Scientist: The target is the tRNA threonylcarbamoyladenosine biosynthesis protein TsaE: MEKYITNNNKETQSIGENFAQEILATKLQKNAVVLALSGDLGAGKTTFLQGFAKGLGIEEVVNSPTFIIMKKFEIKKSDFKFFYHFDLYRLENQTDVEFLDLAEIISDPKNIVAVEWPEKIKKIMPENVISITFKHLEPASAKGSGETGENKRELTISK

The starting minibinder is: EPEFSEAELEAAAESLGRRGLRRFRRRLRRFRSSTSSASSAERRRRFRRFFRRFLRDFRDEGEVVLNAPFFRAALDYAAAL

Co-folded model of the target and the binder:
């Protein structure tokens, strides 16, 4: 379990970028590398994923995809082939999730899968899921500071 | 009524892009033809299977974005069958 405190978006992105590079250096396993991203809106999940995608060599900018359920990216020059970003925020129940074939995607060791709002798919998570918890920390004098980019975040990575 | 509901689903399917929309329309048309005499319950079951297969093929063909409005419109269409 590793904890990080970040003071701005660039620090959160750097943690994501370094973690992606760490994953790319590992051997393929029996299932996909799955990141389960938990935390409230605005806690840094998308910011982390922007850095993570950059660390995978993906040129597209990962935006806040509240109306996007799934996006697939190609990973180039790696034993890993695809990065999937799922945002399950707008799905209401388990039967909605069944249409996405997440279990099939998770079973493929060449995939890297990031899931926002992972509590909606607990049944199909692999035993080796990497849980990342995001918390928005209130600075001691942080009233009215939301537009300055000085917001603190806590990231906890459990392998 | 089914044609009106189908028009709403096809409008939402524009988010799939030109190729994705064309393929969805063709497959939806075949679904309708093959289930025209089925009960509502059977049409709902067959639509769910059709839609799951379509999403898998869409994902595998390099169609890389699935948005919530289209997904919801398909489920609403199925509920109205």
């Amino acid at each position: 379990m590793e904890k990080y405190i970040t003071n701005n978006n660039k620090e959160t992105q750097s943690i994501g970028e370094n973690f992606a590079q760490e994953i790319l250096a590992t051997k393929l396993q029996k299932n996909a590398v799955v990141l389960a991203l938990s935390g409230d809106l605005g806690a840094g999940k998308t910011t982390f994923l922007q850095g993570f995608a950059k660390g995978l060599g993906i040129e597209e900018v990962v935006n806040s995809p509240t109306f996007i359920i799934m996006k697939k990216f190609e990973i180039k020059k790696s034993d890993f082939k695809f990065f999937y970003h799922f945002d399950l925020y707008r799905l209401e129940n388990q039967t909605d999730v069944e249409f996405l074939d997440l279990a099939e995607i998770i079973s493929d060791p060449k995939n890297i899968v990031a899931v926002e709002w992972p509590e909606k798919i607990k049944k199909i998570m692999p035993e080796n899921v990497i849980s990342i918890t995001f918390k928005h920390l209130e600075p001691a004098s942080a009233k009215g500071s939301g537009e300055t980019g000085e917001n603190k975040r806590e990231l906890t990575i459990s392998k | 009524e089914p044609e009106f509901s189908e028009a709403e689903l096809e409008a939402a399917a524009e988010s799939l892009g030109r190729r994705g929309l064309r393929r969805f329309r063709r497959r939806l048309r075949r679904f309708r033809s093959s289930t025209s005499s089925a009960s509502s319950a059977e049409r709902r079951r067959r639509f769910r299977r059709f839609f799951r297969r379509f999403l898998r093929d869409f994902r595998d063909e390099g169609e890389v974005v699935l948005n919530a409005p289209f997904f919801r419109a398909a489920l609403d269409y199925a509920a109205a069958l």

Colleague: All the structures and binding outcomes here are predictions, with no experimental measurements behind them.

Scientist: Binder Phe51 touches target Phe99, binder Leu66 pairs its backbone with target Ile69 and Met70, and binder Arg72 salt-bridges target Asp96. Tighter or looser binding after Phe51→Leu, Leu66→Lys and Arg72→Asn?

Colleague: Far looser, by prediction. No reliable pose emerges, so contacts can't explain it, though lysine may fit poorly against those hydrophobic side chains.

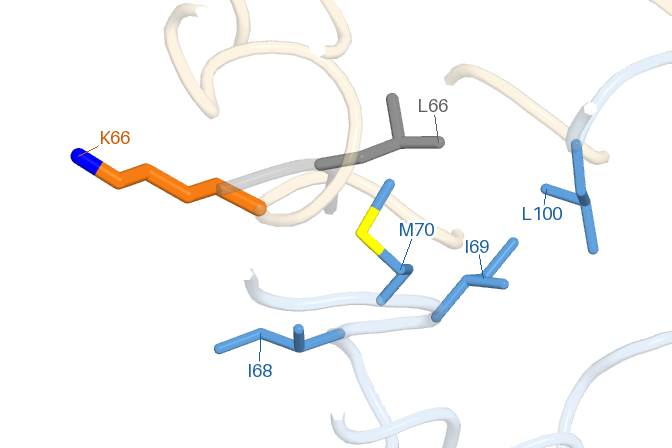
Binder Leu66→Lys, old side chain gray and new orange, with target Ile68, Ile69, Met70 and Leu100 in blue. Dashes in these pictures mark polar contacts in a single prediction; the discussion ignores those that don't recur across predictions.

Scientist: Do Arg48→Leu, Asn67→Gly and Leu75→Phe make the association less stable? Binder Arg48 and Leu75 touch target Phe99, while binder Asn67 meets target Phe67 and Ile68.

Colleague: Yes, the modelled association is less stable. Both new hydrophobic residues still reach target Phe99, but the glycine only grazes the target and may make the binder's strand too flexible.

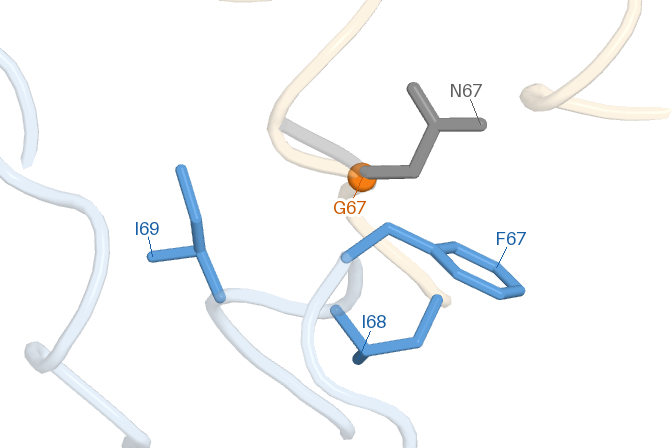
Binder Asn67→Gly beside target Phe67, Ile68 and Ile69.

Scientist: Do Glu3→Ser, Glu63→Pro, Val65→Thr and Ala78→Asn make a weaker binder? Only Val65 has steady contacts, with target Ile68 and Lys71.

Colleague: Not weaker; predicted stronger, in fact, so this becomes the running best. The threonine keeps those contacts, the proline meets target Glu60 and Phe73, and the asparagine reaches target Phe99. Proline may steady the loop before the strand, though its effect isn't isolated.

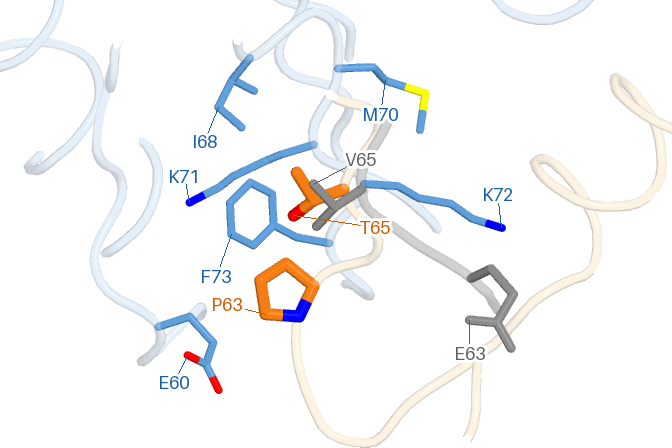
Binder Val65→Thr and Glu63→Pro near target Glu60, Ile68, Lys71 and Phe73.

Scientist: Can I order Phe51→Leu, Val64→Pro, Phe71→Leu and Leu75→Val without losing binding? Binder Val64 pairs with target Lys72. The others touch target Phe99, with binder Phe71 also reaching target Ile69, Asp96 and Leu100.

Colleague: No, binding is expected to drop. The backbone bond survives, but binder Leu71 loses target Asp96 and Leu100, and binder Val75 hardly reaches the surface. Smaller side chains probably underfill this patch.

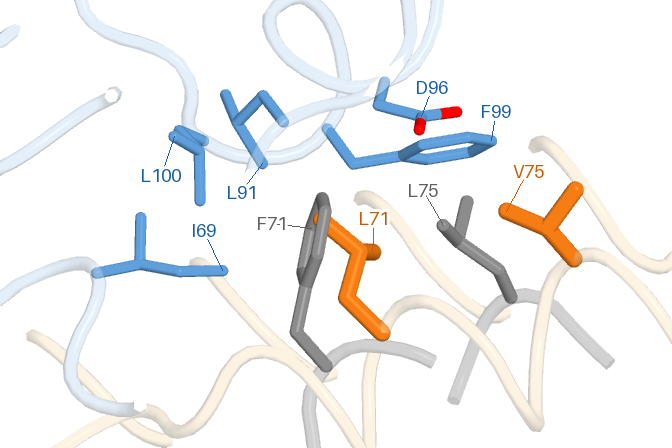
Binder Phe71→Leu and Leu75→Val with target Ile69, Asp96, Phe99 and Leu100.

Scientist: Would Arg59→Lys, Thr65→Glu and Arg72→Tyr tighten or loosen the grip? In order, the old residues salt-bridge target Glu74, touch target Ile68 and Lys71, and salt-bridge target Glu92 and Asp96.

Colleague: Loosen it, the prediction says. Binder Glu65 salt-bridges target Lys71 and the tyrosine hydrogen-bonds to target Arg90 and Asp96, but binder Lys59 finds no steady partner. The gains may not repay the lost arginine bridges.

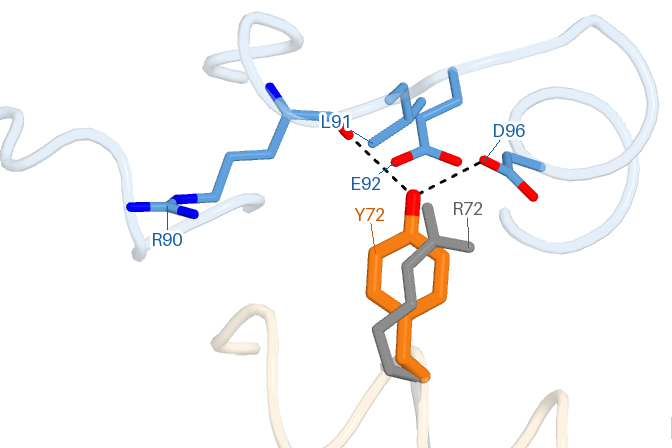
Binder Arg72→Tyr near target Arg90, Leu91, Glu92 and Asp96.

Scientist: Tighter or looser after Glu61→Gln, Phe71→Val and Leu75→Asn? Binder Glu61 grazes target Glu60, and the other two cover the patch around target Phe99.

Colleague: Looser, as modelled. The valine loses target Phe99 and Leu100, while the asparagine keeps Phe99 and hydrogen-bonds to target Asp96. A polar bond seems a poor substitute for hydrophobic bulk here.

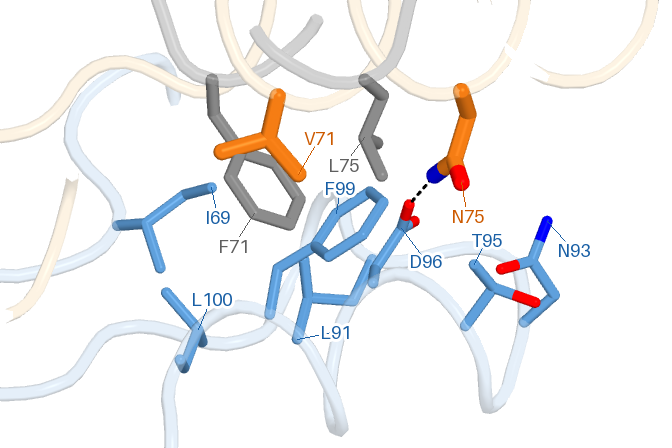
Binder Phe71→Val and Leu75→Asn with target Ile69, Thr95, Asp96, Phe99 and Leu100.

Scientist: Do Ser34→Ala, Ala74→Val and Asn78→Ala destabilize the association? Binder Ser34 has no steady contact, while Ala74 and Asn78 touch target Phe99.

Colleague: No, predicted stability is about the same, so the running best stays. Both replacements near target Phe99 still touch it, and binder Arg48 gains a salt bridge to target Glu98 without evident net benefit.

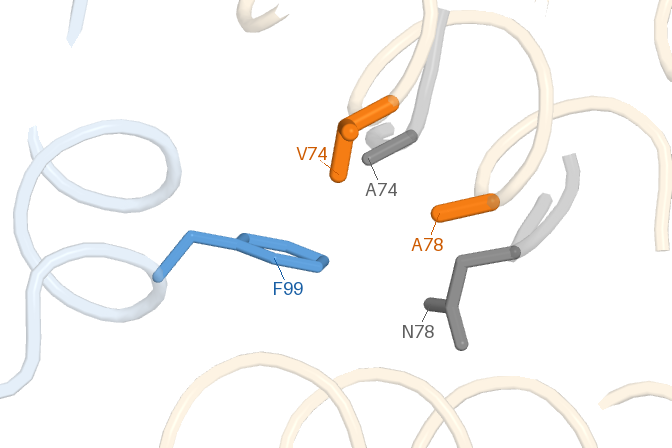
Binder Asn78→Ala and Ala74→Val beside target Phe99.

Scientist: Would Arg59→Ala, Glu61→Phe and Leu66→Val make a weaker binder? The arginine bridges to target Glu74, the glutamate brushes target Glu60, and the leucine rests against target Ile69 and Met70.

Colleague: Yes, a weaker binder by prediction. The alanine touches target Phe82 but loses the bridge. The valine keeps the backbone bonds yet no longer packs against target Ile69, suggesting that side-chain reach matters too.

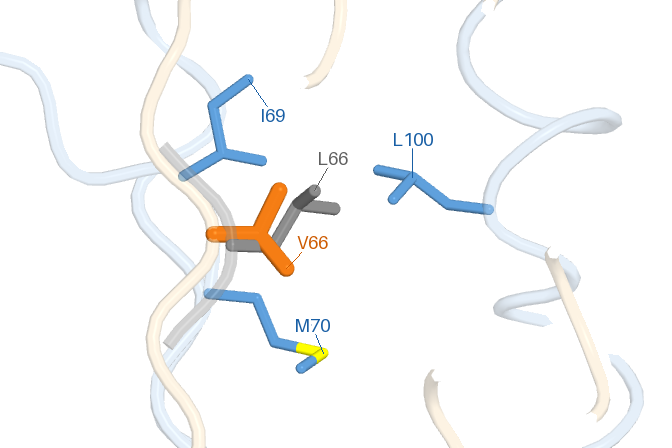
Binder Leu66→Val with target Ile69, Met70 and Leu100.

Scientist: Can I order Phe51→Ala, Leu66→Ile, Ala74→Leu and Leu75→Arg without worrying about binding? Binder Leu66 lies against target Ile69 and Met70, and the rest against target Phe99.

Colleague: No, predicted binding drops sharply. Isoleucine also loses the packing against target Ile69, and the arginine leaves target Phe99 for salt bridges with target Glu92 and Asp96. With binder Phe51's ring gone too, the hydrophobic patch is probably poorly covered.

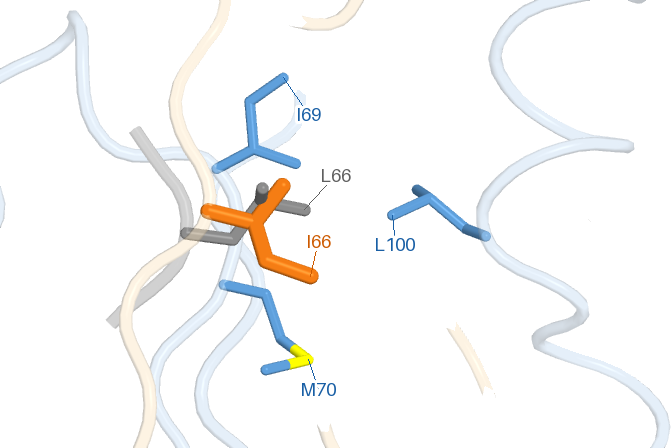
Binder Leu66→Ile with target Ile69, Met70 and Leu100.

Scientist: Would Val64→Thr, Asn67→Asp and Leu75→Glu tighten or loosen the grip? The valine pairs with target Lys72, the asparagine skims target Phe67 through Ile69, and the leucine touches target Phe99.

Colleague: Loosen it greatly, in the prediction, with no trustworthy pose to inspect. One possibility is that a carboxylate suits neither target Phe99's ring nor its acidic neighbors.

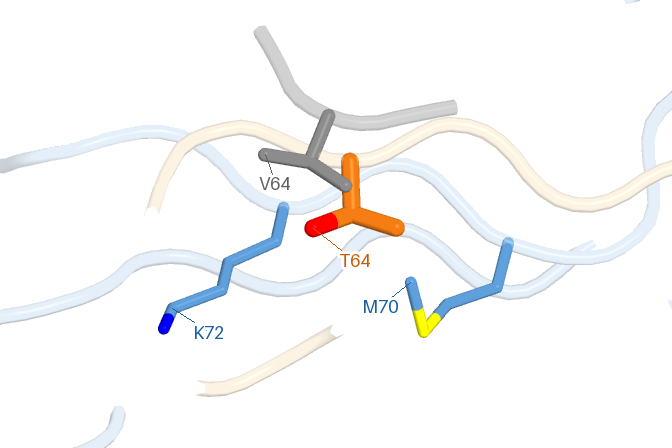
Binder Val64→Thr near target Met70 and Lys72.

Scientist: Tighter or looser after Leu16→Val, Ala38→Ser and Ala74→Val? Only Ala74 has a steady contact, with target Phe99.

Colleague: Tighter, as computed, and this mutant becomes the running best. Binder Val74 keeps that contact, binder Arg48 bridges to target Glu98, and binder Pro63 reaches target Lys71. Valine may fit more snugly, but it also appeared in the earlier neutral mutant, so its companions seem to matter.

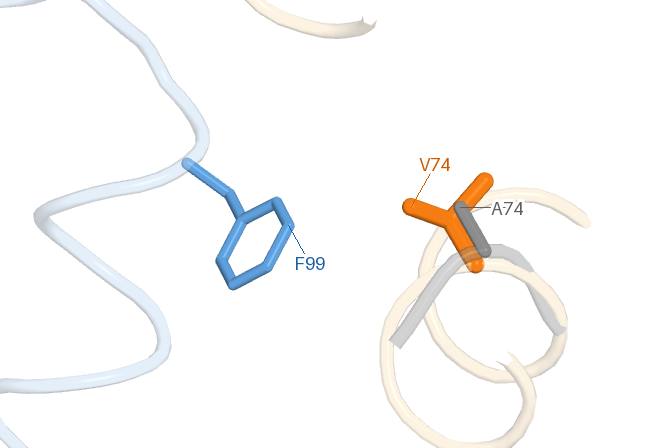
Binder Ala74→Val beside target Phe99.

Scientist: Do Arg59→Met, Leu66→Phe, Arg72→Ile and Asn78→Ser make the association less stable? In order, the old residues sit by target Lys72 and Phe82, pair with target Ile69 and Met70, graze target Glu92, and touch target Phe99.

Colleague: Yes, much less stable in the model. The phenylalanine adds target Leu100 and the methionine meets target Met70 and Lys72, but binder Arg52 loses its bridge to target Asp101, and binder Arg56 its bond to target Lys72. The larger ring may displace neighboring contacts.

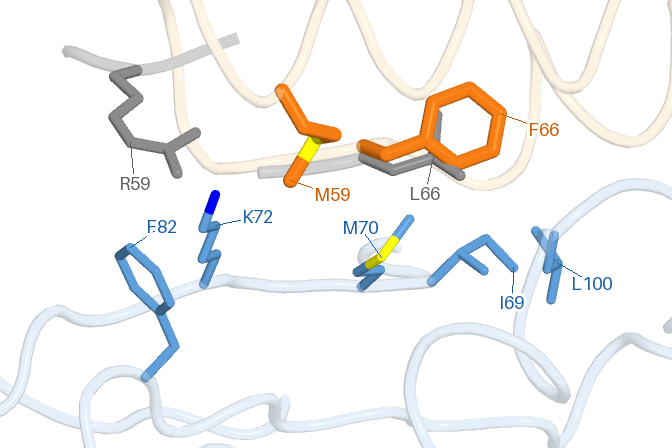
Binder Leu66→Phe and Arg59→Met with target Ile69, Met70, Lys72, Phe82 and Leu100.

Scientist: Do Arg52→Met, Ala68→Asp and Phe71→Tyr weaken the binder? The arginine salt-bridges target Asp101, the alanine nestles against target Phe67 and Ile69, and the phenylalanine meets target Ile69, Asp96, Phe99 and Leu100.

Colleague: Yes, it is predicted weaker. The tyrosine hydrogen-bonds to the target backbone at Asp96 and Leu100, but the salt bridge goes, and the aspartate trades alanine's packing partners for target Arg90. Those losses may outweigh the new bonds.

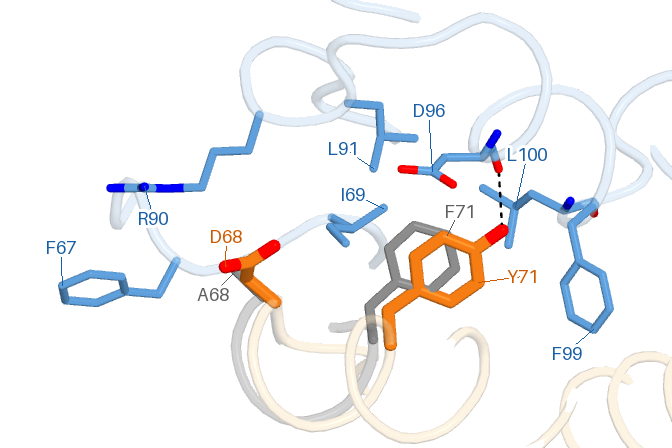
Binder Phe71→Tyr and Ala68→Asp with target Phe67, Ile69, Arg90, Asp96, Phe99 and Leu100.

Scientist: Can I order Arg52→Lys, Leu55→Ala and Asn67→Phe without losing binding? The arginine bridges to target Asp101, the leucine brushes target Lys72 and Phe99, and the asparagine skims target Phe67 through Ile69.

Colleague: No, binding is expected to fall steeply. The phenylalanine packs against target Phe67 and Ile68, but the lysine loses the bridge and the alanine has no steady contact. Binder Leu55 might also support the binder's own fold.

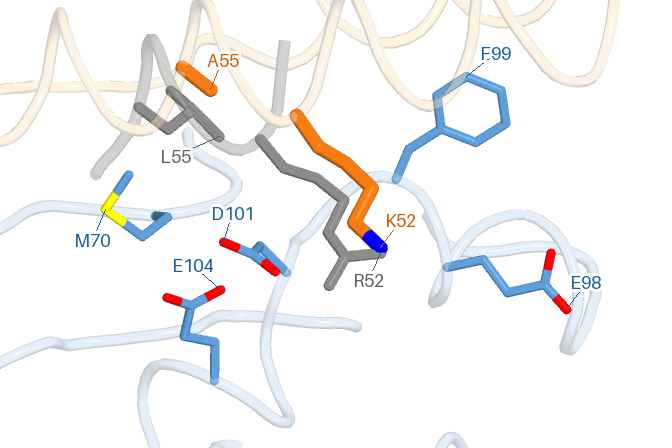
Binder Arg52→Lys and Leu55→Ala near target Met70, Phe99, Asp101 and Glu104.

Scientist: Would Phe47→Arg, Arg59→Lys and Leu66→Met tighten or loosen the grip? The phenylalanine touches target Phe99, the arginine target Phe82, and the leucine target Ile69 and Met70.

Colleague: Loosen it a great deal, by prediction. The pose is too uncertain to explain why, though replacing a ring with a charge beside target Phe99 could disrupt hydrophobic packing.

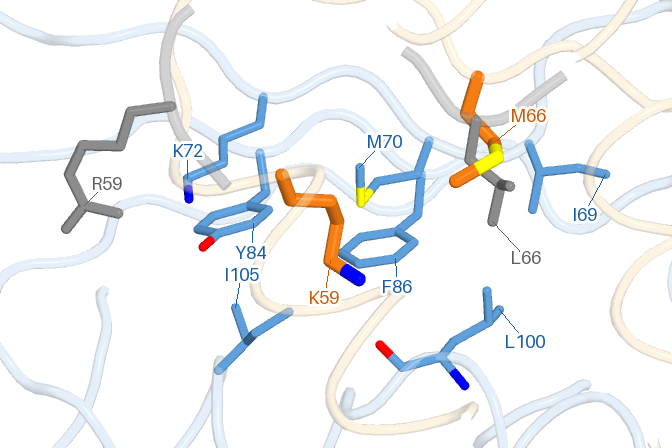
Binder Arg59→Lys and Leu66→Met, laid onto the earlier design's pose, with target Ile69, Met70, Lys72 and Tyr84.

Scientist: Tighter or looser after Arg52→Lys, Arg56→Ser and Pro63→Ser? Both arginines salt-bridge target Asp101, binder Arg56 also bonds to target Lys72, and the proline touches target Glu60, Lys71 and Phe73.

Colleague: Looser, as modelled. The lysine bridges to target Glu104 instead, binder Ser56 disengages, and binder Ser63 hydrogen-bonds to target Glu60. Binder Arg59 takes over target Asp101, apparently without making up for the lost bridges and proline packing.

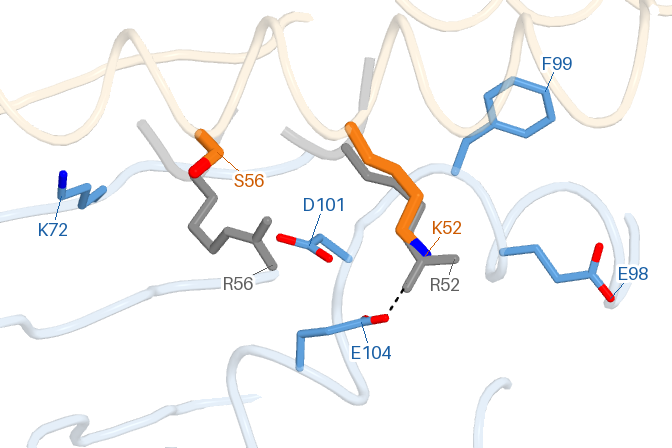
Binder Arg52→Lys and Arg56→Ser near target Lys72, Phe99, Asp101 and Glu104.

Scientist: Do Leu55→Arg, Ala68→Met and Pro69→Glu destabilize the association? The leucine grazes target Lys72 and Phe99, the alanine sits against target Phe67 and Ile69, and the proline brushes that same Phe67.

Colleague: Yes, computed stability falls greatly. The arginine bonds to the target backbone at Leu100 and Asp101, the methionine reaches target Arg90 and Leu91, and the glutamate lacks a steady partner. Like aspartate, methionine loses the packing against target Phe67, so binder position 68 may need to stay small.

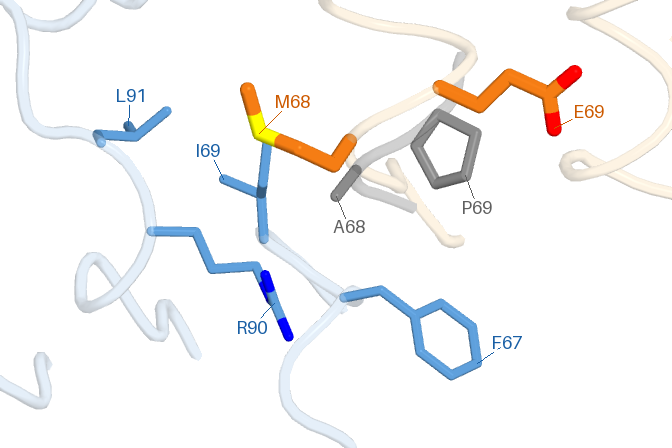
Binder Ala68→Met and Pro69→Glu with target Phe67, Ile69, Arg90 and Leu91.

Scientist: Do Arg48→Leu, Phe58→Glu and Glu61→Arg make a weaker binder? The arginine touches target Phe99 and salt-bridges target Glu98, the phenylalanine grazes target Lys72, and the glutamate has no steady contact.

Colleague: Not weaker; predicted stronger, making this the running best. The leucine packs against target Glu98 and Phe99, while the other two have no steady contact. Binder Arg52 gains a bond to target Glu98's backbone, and binder Arg59 engages target Met70 and Lys72. Leucine plausibly suits the aromatic patch, but it also appeared in an earlier losing mutant, so credit belongs to the combination.

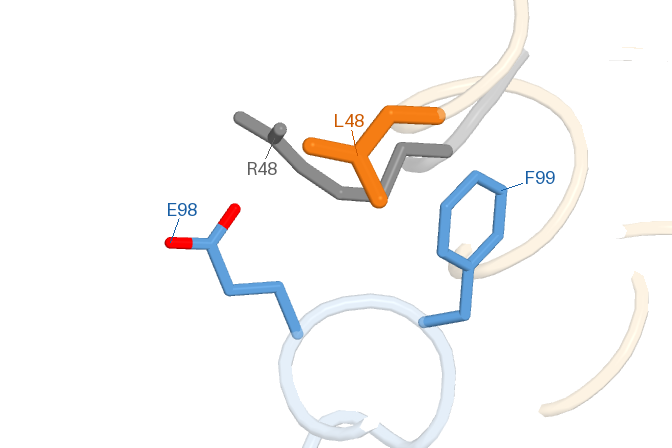
Binder Arg48→Leu beside target Glu98 and Phe99.

Scientist: Which design is best overall?

Colleague: That last mutant, predicted to bind far better than the start. It carries Glu3→Ser, Leu16→Val, Ala38→Ser, Arg48→Leu, Phe58→Glu, Glu61→Arg, Glu63→Pro, Val65→Thr, Ala74→Val and Ala78→Asn.

Its sequence is: EPSFSEAELEAAAESVGRRGLRRFRRRLRRFRSSTSSSSSAERRRRFLRFFRRFLRDERDRGPVTLNAPFFRAVLDYNAAL

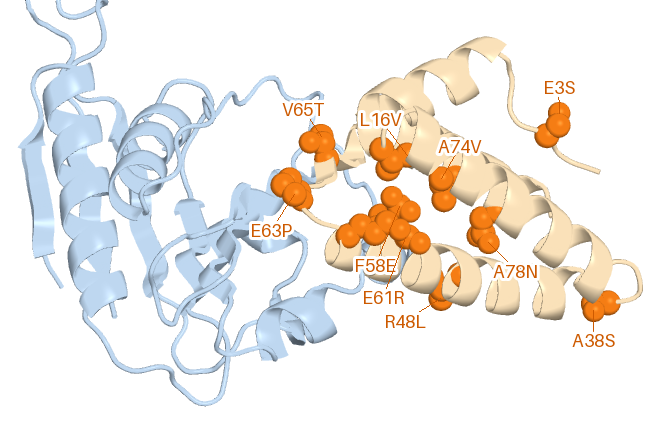
The final complex, target pale blue and binder pale orange, with side chains that differ from the start as orange spheres.

Scientist: What does this target want from a binder?

Colleague: The predictions favor backbone pairing from binder Val64, Leu66 and Ala68 to target Lys72, Met70, Ile69 and Phe67, with leucine's shape at binder position 66 and a small side chain at 68. They favor a largely hydrophobic cradle for target Phe99, built from binder Phe47, Leu48, Phe51, Phe71, Val74 and Leu75 and edged by Asn78. Alongside it, binder arginines at 52, 56 and 59 engage the target's acidic Asp101 and Glu104.

Because the mutations come in groups, each preference is an inference. Still, the predictions argue against shrinking binder Phe51 or Phe71, putting polar or charged residues at 75, replacing Leu66, enlarging Ala68, or giving up those arginines, even for lysine.